Our target is a secretion system C-terminal sorting domain-containing protein from Bacteroidetes bacterium ADurb.Bin141, or possibly one domain of it. The site is a face of beta strands with an adjoining loop, where hydrophobic side chains lie among positively charged ones.

Here is the target: MTVYPNPSTGKLNILFAKPIARGTIEIQSILGEKILKQNIYNRSEMVITPENISDGIYFVKVFDGNETLCRKLIIKH

And here is our starting design, a helical minibinder of 70 residues: SINYFELFDELGKLIKKHPELSRKAISKLADYAMYLMNGEDDGEEVELSPEEEKIVDEIMEKLKEIAKQQ

Folding the sequences together gives this model.
């Protein structure tokens, strides 16, 4: 899984290594605040622009139906 | 797996216990957590005060213990 740009000013491009038939994506602050959670249906990539996201360090978690992949995300406006 | 849920939850709690930690220290801890989960070493070398280094080392050890438990 690739998340770019990183750092990001808000817009996130998320590229999966393989197409995901059914899964979930979550973004969570390093302090535990849940930013968003979305379902993944038959996709190889997603574009997400979280509303009102503050500068900081976040984790992007993708569940592909079998395992969870995780990436560090830096938001800096 | 259970490890990544416990790892993120514990990291957040430990950071909250230490509001004196700089952003550099917190970023180092985040990089260490990603290392434990993914095996990738993307961390930058950062200079920390002796006080921050002690706290960071303690937190990293706790995270390492959680990662070992699966």

Every structure and binding outcome we discuss is computed, and none is measured.

At the outset, the binder's first helix lies against target Phe59, Lys61 and Cys70 and the loop residues Ile30 and Leu31. Its second helix reaches from target Ile30 across to Cys70, Arg71 and Lys72. Each step mutates the baseline, our best design so far, and is compared with it.

We begin with Arg23Tyr + Met37Val, both in the second helix, and the predicted effect on binding is strongly favorable. Arg23 only grazes target Ile57, whereas tyrosine packs against it, plausibly because a ring suits that hydrophobic side chain. Val37 keeps methionine's contact with target Cys70, and binder Ala30 now meets target Lys72. We cannot divide the credit, and both mutations enter the baseline.

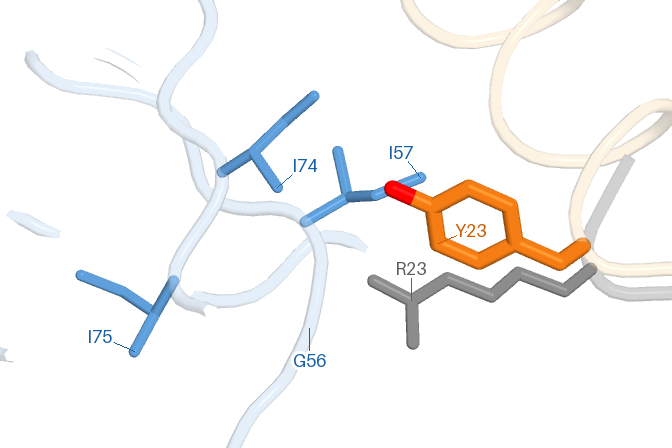
Arg23Tyr is shown near target Ile57 and Ile74, with the old side chain gray, the new one orange and target residues blue. In every panel, a dashed line is a polar contact in that particular model; the discussion ignores those that don't recur across predictions.

Next is Ile26Val + Asp31Glu, and the computed verdict is greatly reduced binding. Val26 still rests on target Ile30. Glu31 keeps the salt bridge to target Lys72 and also packs against it, while binder Ala30 loses that lysine. The longer acid may disturb the local fit, though valine could contribute too.

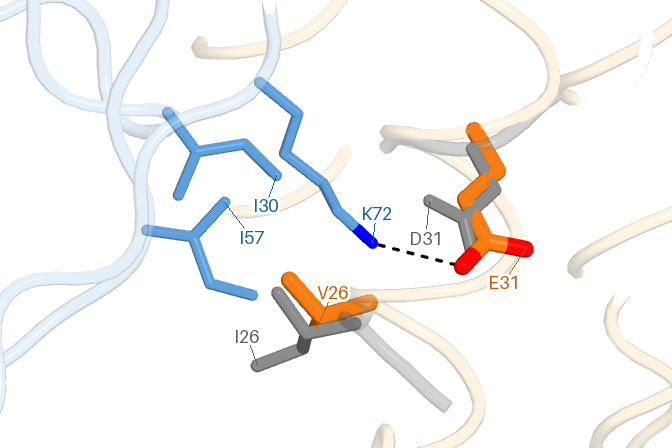
Ile26Val + Asp31Glu is shown with target Ile30, Ile57 and Lys72.

With Asp31Glu + Val37Ile, the binder is expected to bind far less tightly. The baseline uses these positions to pair with target Lys72 and cover Cys70, but the variant cannot be placed reliably. Glu31 is common to this setback and the previous one, making it a suspect despite its unchanged charge.

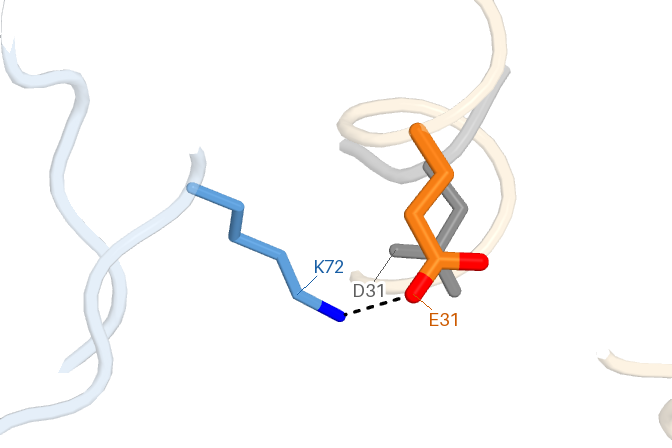
Asp31Glu is shown beside target Lys72.

After Ile15Ala + Met34Ile, the modelled interface is plausibly about as stable as before. In the first helix, alanine gives up packing on target Ile30 and Leu31, merely brushing the latter. Ile34 keeps target Phe59 and Arg71 but trades Cys70 for Lys72. Gains and losses may cancel, and we keep the baseline.

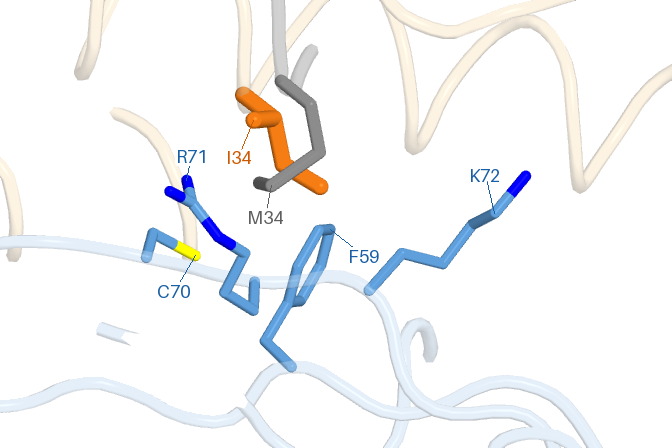
Met34Ile is shown among target Phe59, Cys70, Arg71 and Lys72.

The predicted affinity of Phe8Tyr + Ile26Tyr decreases. Tyr8 sits on target Phe59, Lys61 and Cys70, just as phenylalanine does, but Tyr26 only skims target Ile30 and Ile57. Binder Ala30 and Val37 lose their packing, and binder Asn38 loses its hydrogen bond to the target's Cys70 backbone. Perhaps the added bulk unsettles the second helix.

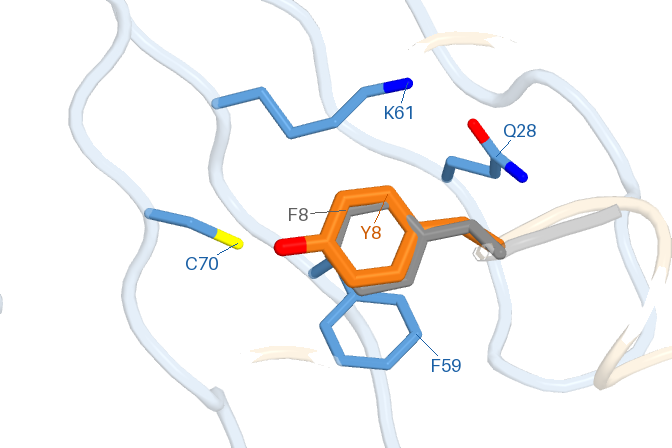
Phe8Tyr is shown with target Phe59, Lys61 and Cys70.

Glu40Ile, in the loop after the second helix, is predicted to be a worse binder than the baseline. Glutamate forms a salt bridge with target Arg71, whereas isoleucine finds no lasting partner. New contacts from the first helix evidently do not compensate. With only one mutation here, we can reasonably infer that negative charge is useful near this arginine.

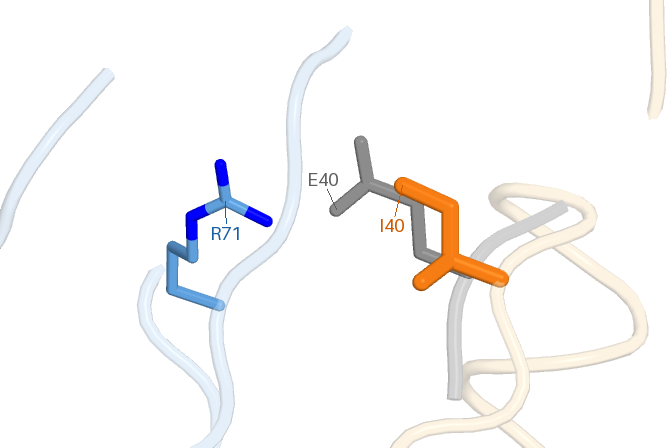
Glu40Ile is shown beside target Arg71.

The computed effect of Gly12Val + Tyr23Met is severely detrimental. In the baseline, Gly12 lightly touches target Ile30 and Leu31, and Tyr23 covers target Ile57. The variant has no dependable binding position. Valine might crowd the target's loop, or the missing ring might matter.

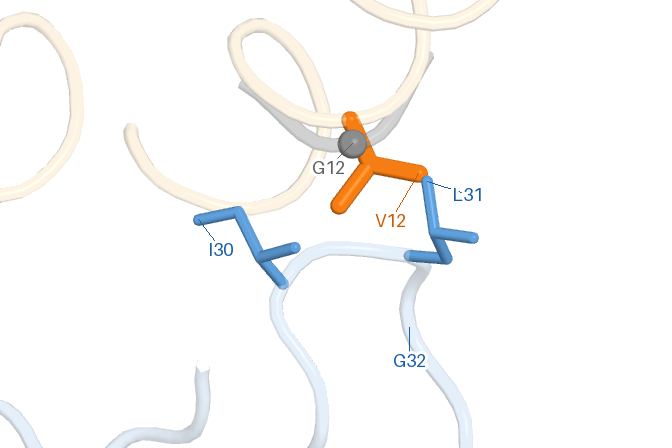
Gly12Val is shown by target Ile30, Leu31 and Gly32.

For Tyr4Arg + Tyr23Arg, the predicted verdict is reduced binding. Near the binder's N-terminus, Tyr4 packs against target Thr68 and hydrogen-bonds to its backbone, while arginine hardly reaches it. Restoring Arg23 forfeits the packing on target Ile57. Both mutations also bring positive charge toward an already basic site, which may add to the cost.

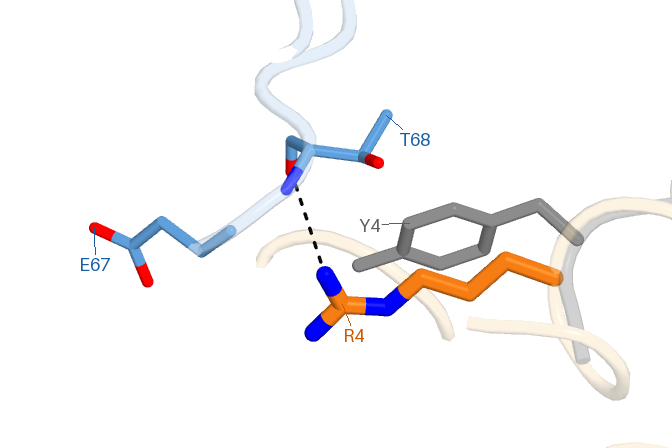
Tyr4Arg is shown near target Glu67 and Thr68.

With Ser27Gly + Val37Ile, we expect looser binding. Ser27 hydrogen-bonds to target Lys72, which glycine's missing side chain cannot do, and Gly27 just brushes target Ile57. Glycine also tends to destabilize helices. Ile37 still packs on target Cys70, so losing serine is the likelier explanation, though it is not isolated.

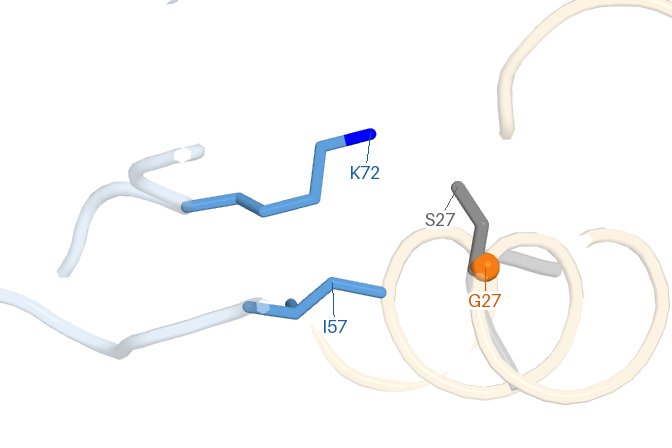
Ser27Gly is shown with target Ile57 and Lys72.

After Leu11Arg + Tyr23Val, the predicted interface is much less stable. Leu11 normally lies against target Ile30 and Phe59, and Tyr23 against Ile57, but now no convincing complex emerges. Putting a charge on that hydrophobic patch is probably costly, and valine may be too short to replace the ring.

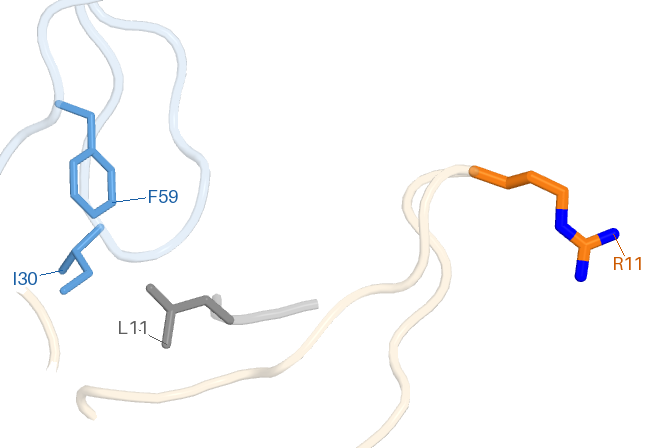
Leu11Arg is shown near target Ile30 and Phe59, with the variant laid onto the earlier design's pose.

The computed affinity of Ala30Asn + Ala33Leu falls sharply. Ala30 fits against target Phe59 and Lys72, and Ala33 sits at the fringe of Phe59. With both enlarged, the binder's placement becomes uncertain. The second helix may need a small side chain at one or both positions to approach the strands closely.

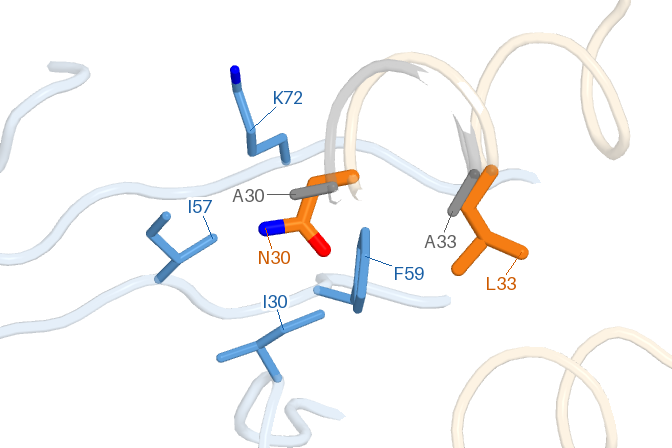
Ala30Asn + Ala33Leu is shown with target Ile30, Ile57, Phe59 and Lys72.

Lys16Arg + Asp31Ser is predicted to be about as good a binder as the baseline. Lys16 packs on target Leu31, whereas arginine hydrogen-bonds to its backbone. Binder Ser31 replaces the salt bridge to target Lys72 with a hydrogen bond. A short polar group therefore seems able to serve here, at least alongside Arg16. Neither mutation is carried forward.

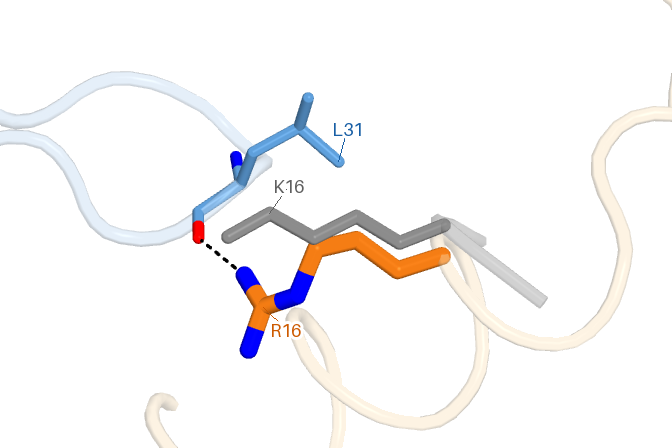
Lys16Arg is shown beside target Leu31.

The predicted effect of Phe8Gln + Asp31Asn is highly detrimental. We remove the ring that spans target Phe59, Lys61 and Cys70, along with the charge facing Lys72, and the model finds no trustworthy arrangement. Since uncharged serine is tolerated at binder position 31, suspicion falls more on the lost ring.

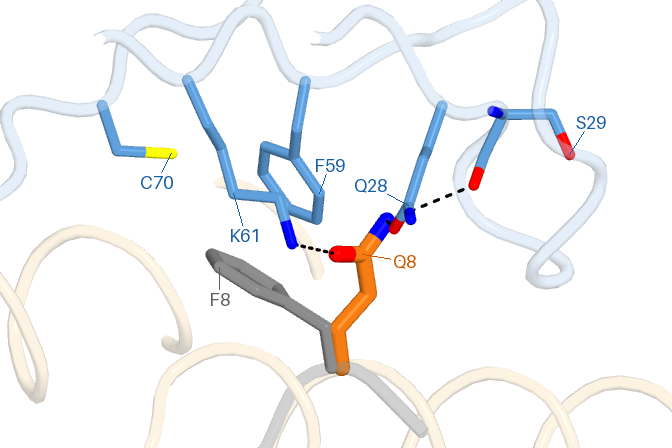
Phe8Gln is shown among target Gln28, Phe59, Lys61 and Cys70.

The modelled verdict on Phe8Glu + Gly12Asn is drastically reduced binding. Again the variant has no reliable placement. Glutamate could in principle pair with target Lys61, but it is a poor substitute for a ring over Phe59 and Cys70. Asparagine also adds bulk where glycine sits beside the target's loop, so either mutation could be responsible.

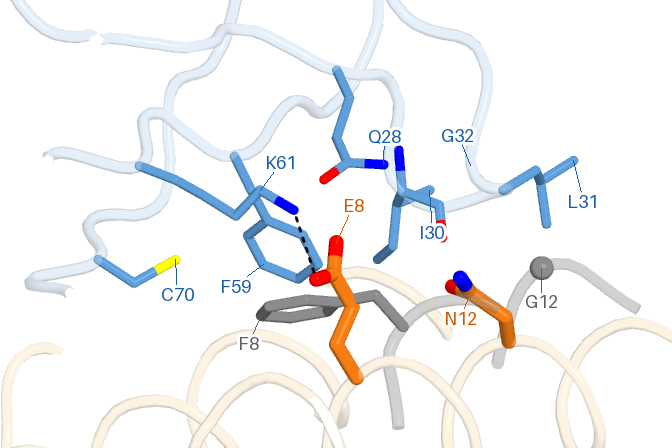
Phe8Glu + Gly12Asn is shown with target Ile30, Leu31, Phe59, Lys61 and Cys70.

With Ile26Leu, the binder is expected to bind more tightly. Isoleucine packs on target Ile30, yet leucine only lightly touches Ile30 and Ile57, so the contacts do not explain the gain. Leucine's greater preference for helices is one possibility. Leu26 joins the baseline.

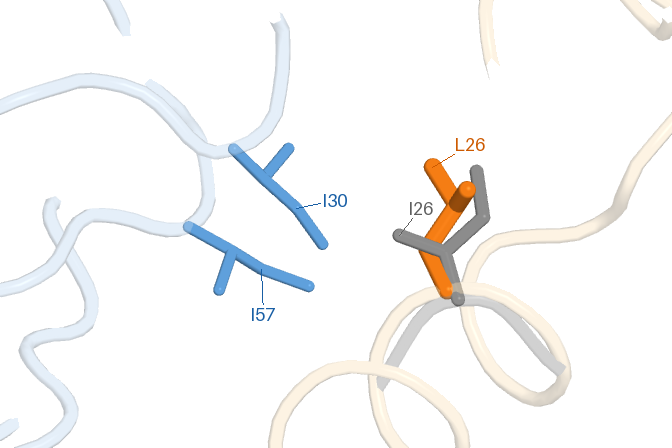
Ile26Leu is shown with target Ile30 and Ile57.

After Tyr4Ala + Leu11Phe, the computed interface is plausibly as stable as before. Alanine gives up tyrosine's packing on target Thr68. Meanwhile Phe11 covers both target Ile30 and Phe59, where leucine in this baseline packs only on Phe59. The broader hydrophobic contact may offset the loss, and the baseline stands.

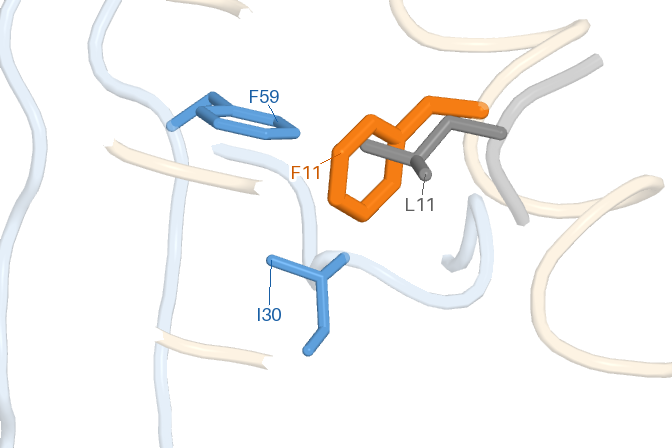
Leu11Phe is shown against target Ile30 and Phe59.

The predicted affinity of Phe8Ala + Asp9Val drops steeply. Alanine loses target Phe59, Lys61 and Cys70, and valine gives up aspartate's faint contact with target Gln28. Binder Tyr4 leaves target Thr68 for the surface Phe8 has vacated, but without rescuing the outcome. Binder Val37 also loses target Cys70. The missing Phe8 ring is again the likely cause.

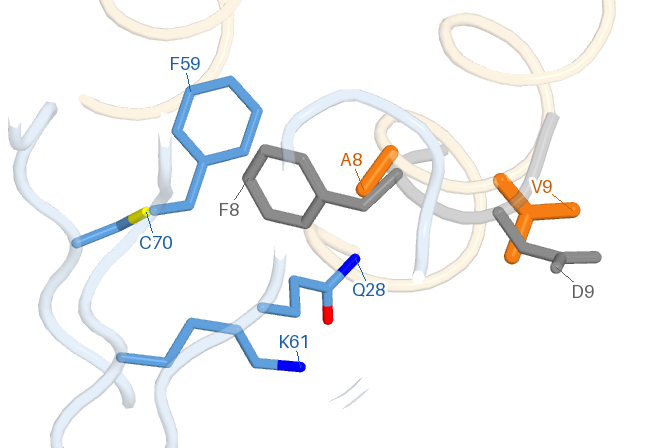
Phe8Ala + Asp9Val is shown with target Gln28, Phe59, Lys61 and Cys70.

Met34Val + Glu53Gln is predicted to be a far better binder than the baseline. Val34 keeps methionine's packing on target Phe59, Cys70 and Arg71 and adds Lys72. Binder Ala33 settles onto target Phe59, Val37 reaches Thr68, and the backbone of Ile2 hydrogen-bonds to Thr68. Compact valine may let the helix sit closer. Position 53, in the third helix, has no persistent target contact either way, but removing its charge could still contribute. We keep both mutations.

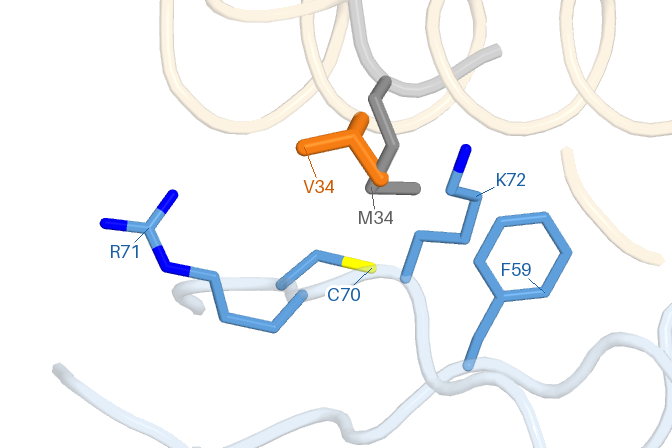
Met34Val is shown among target Phe59, Cys70, Arg71 and Lys72.

That gives us the best design overall, carrying Arg23Tyr + Ile26Leu + Met34Val + Met37Val + Glu53Gln. It is predicted to bind far better than the start, and its interface is modelled with confidence.

Its sequence is: SINYFELFDELGKLIKKHPELSYKALSKLADYAVYLVNGEDDGEEVELSPEEQKIVDEIMEKLKEIAKQQ

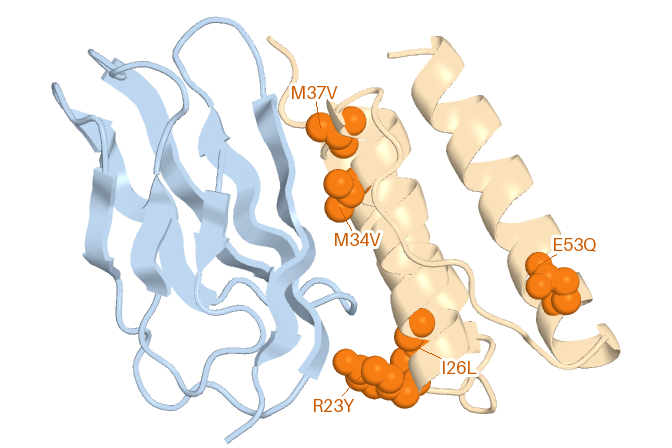
The final complex is shown with the target pale blue, the binder pale orange and side chains that differ from the start as orange spheres.

So what does this target want? The predictions favor hydrophobic cover centered on its Phe59 and Cys70. On the binder's first helix, that means an aromatic ring at position 8, best supported as phenylalanine, and leucine or phenylalanine at 11, with Ile15 and Lys16 meeting the target's loop. On the second helix, they favor tyrosine at 23 against target Ile57, leucine at 26, alanines at 30 and 33, and compact valines at 34 and 37.

Around that center, they favor short polar side chains at binder positions 27 and 31 for target Lys72, while binder Asn38 holds the target's Cys70 backbone. They also favor an acidic binder loop near target Arg71, whose salt bridge comes from Glu40 earlier and from Asp42 in the final design.

The predictions disfavor variants that remove the ring at binder position 8 or 23, put a charge at 11, enlarge Gly12 or the two alanines, lengthen Asp31 to glutamate, strip Ser27 to glycine, or make Glu40 hydrophobic. Most of those warnings come from paired mutations, so they are firmer for the combinations than for any single residue.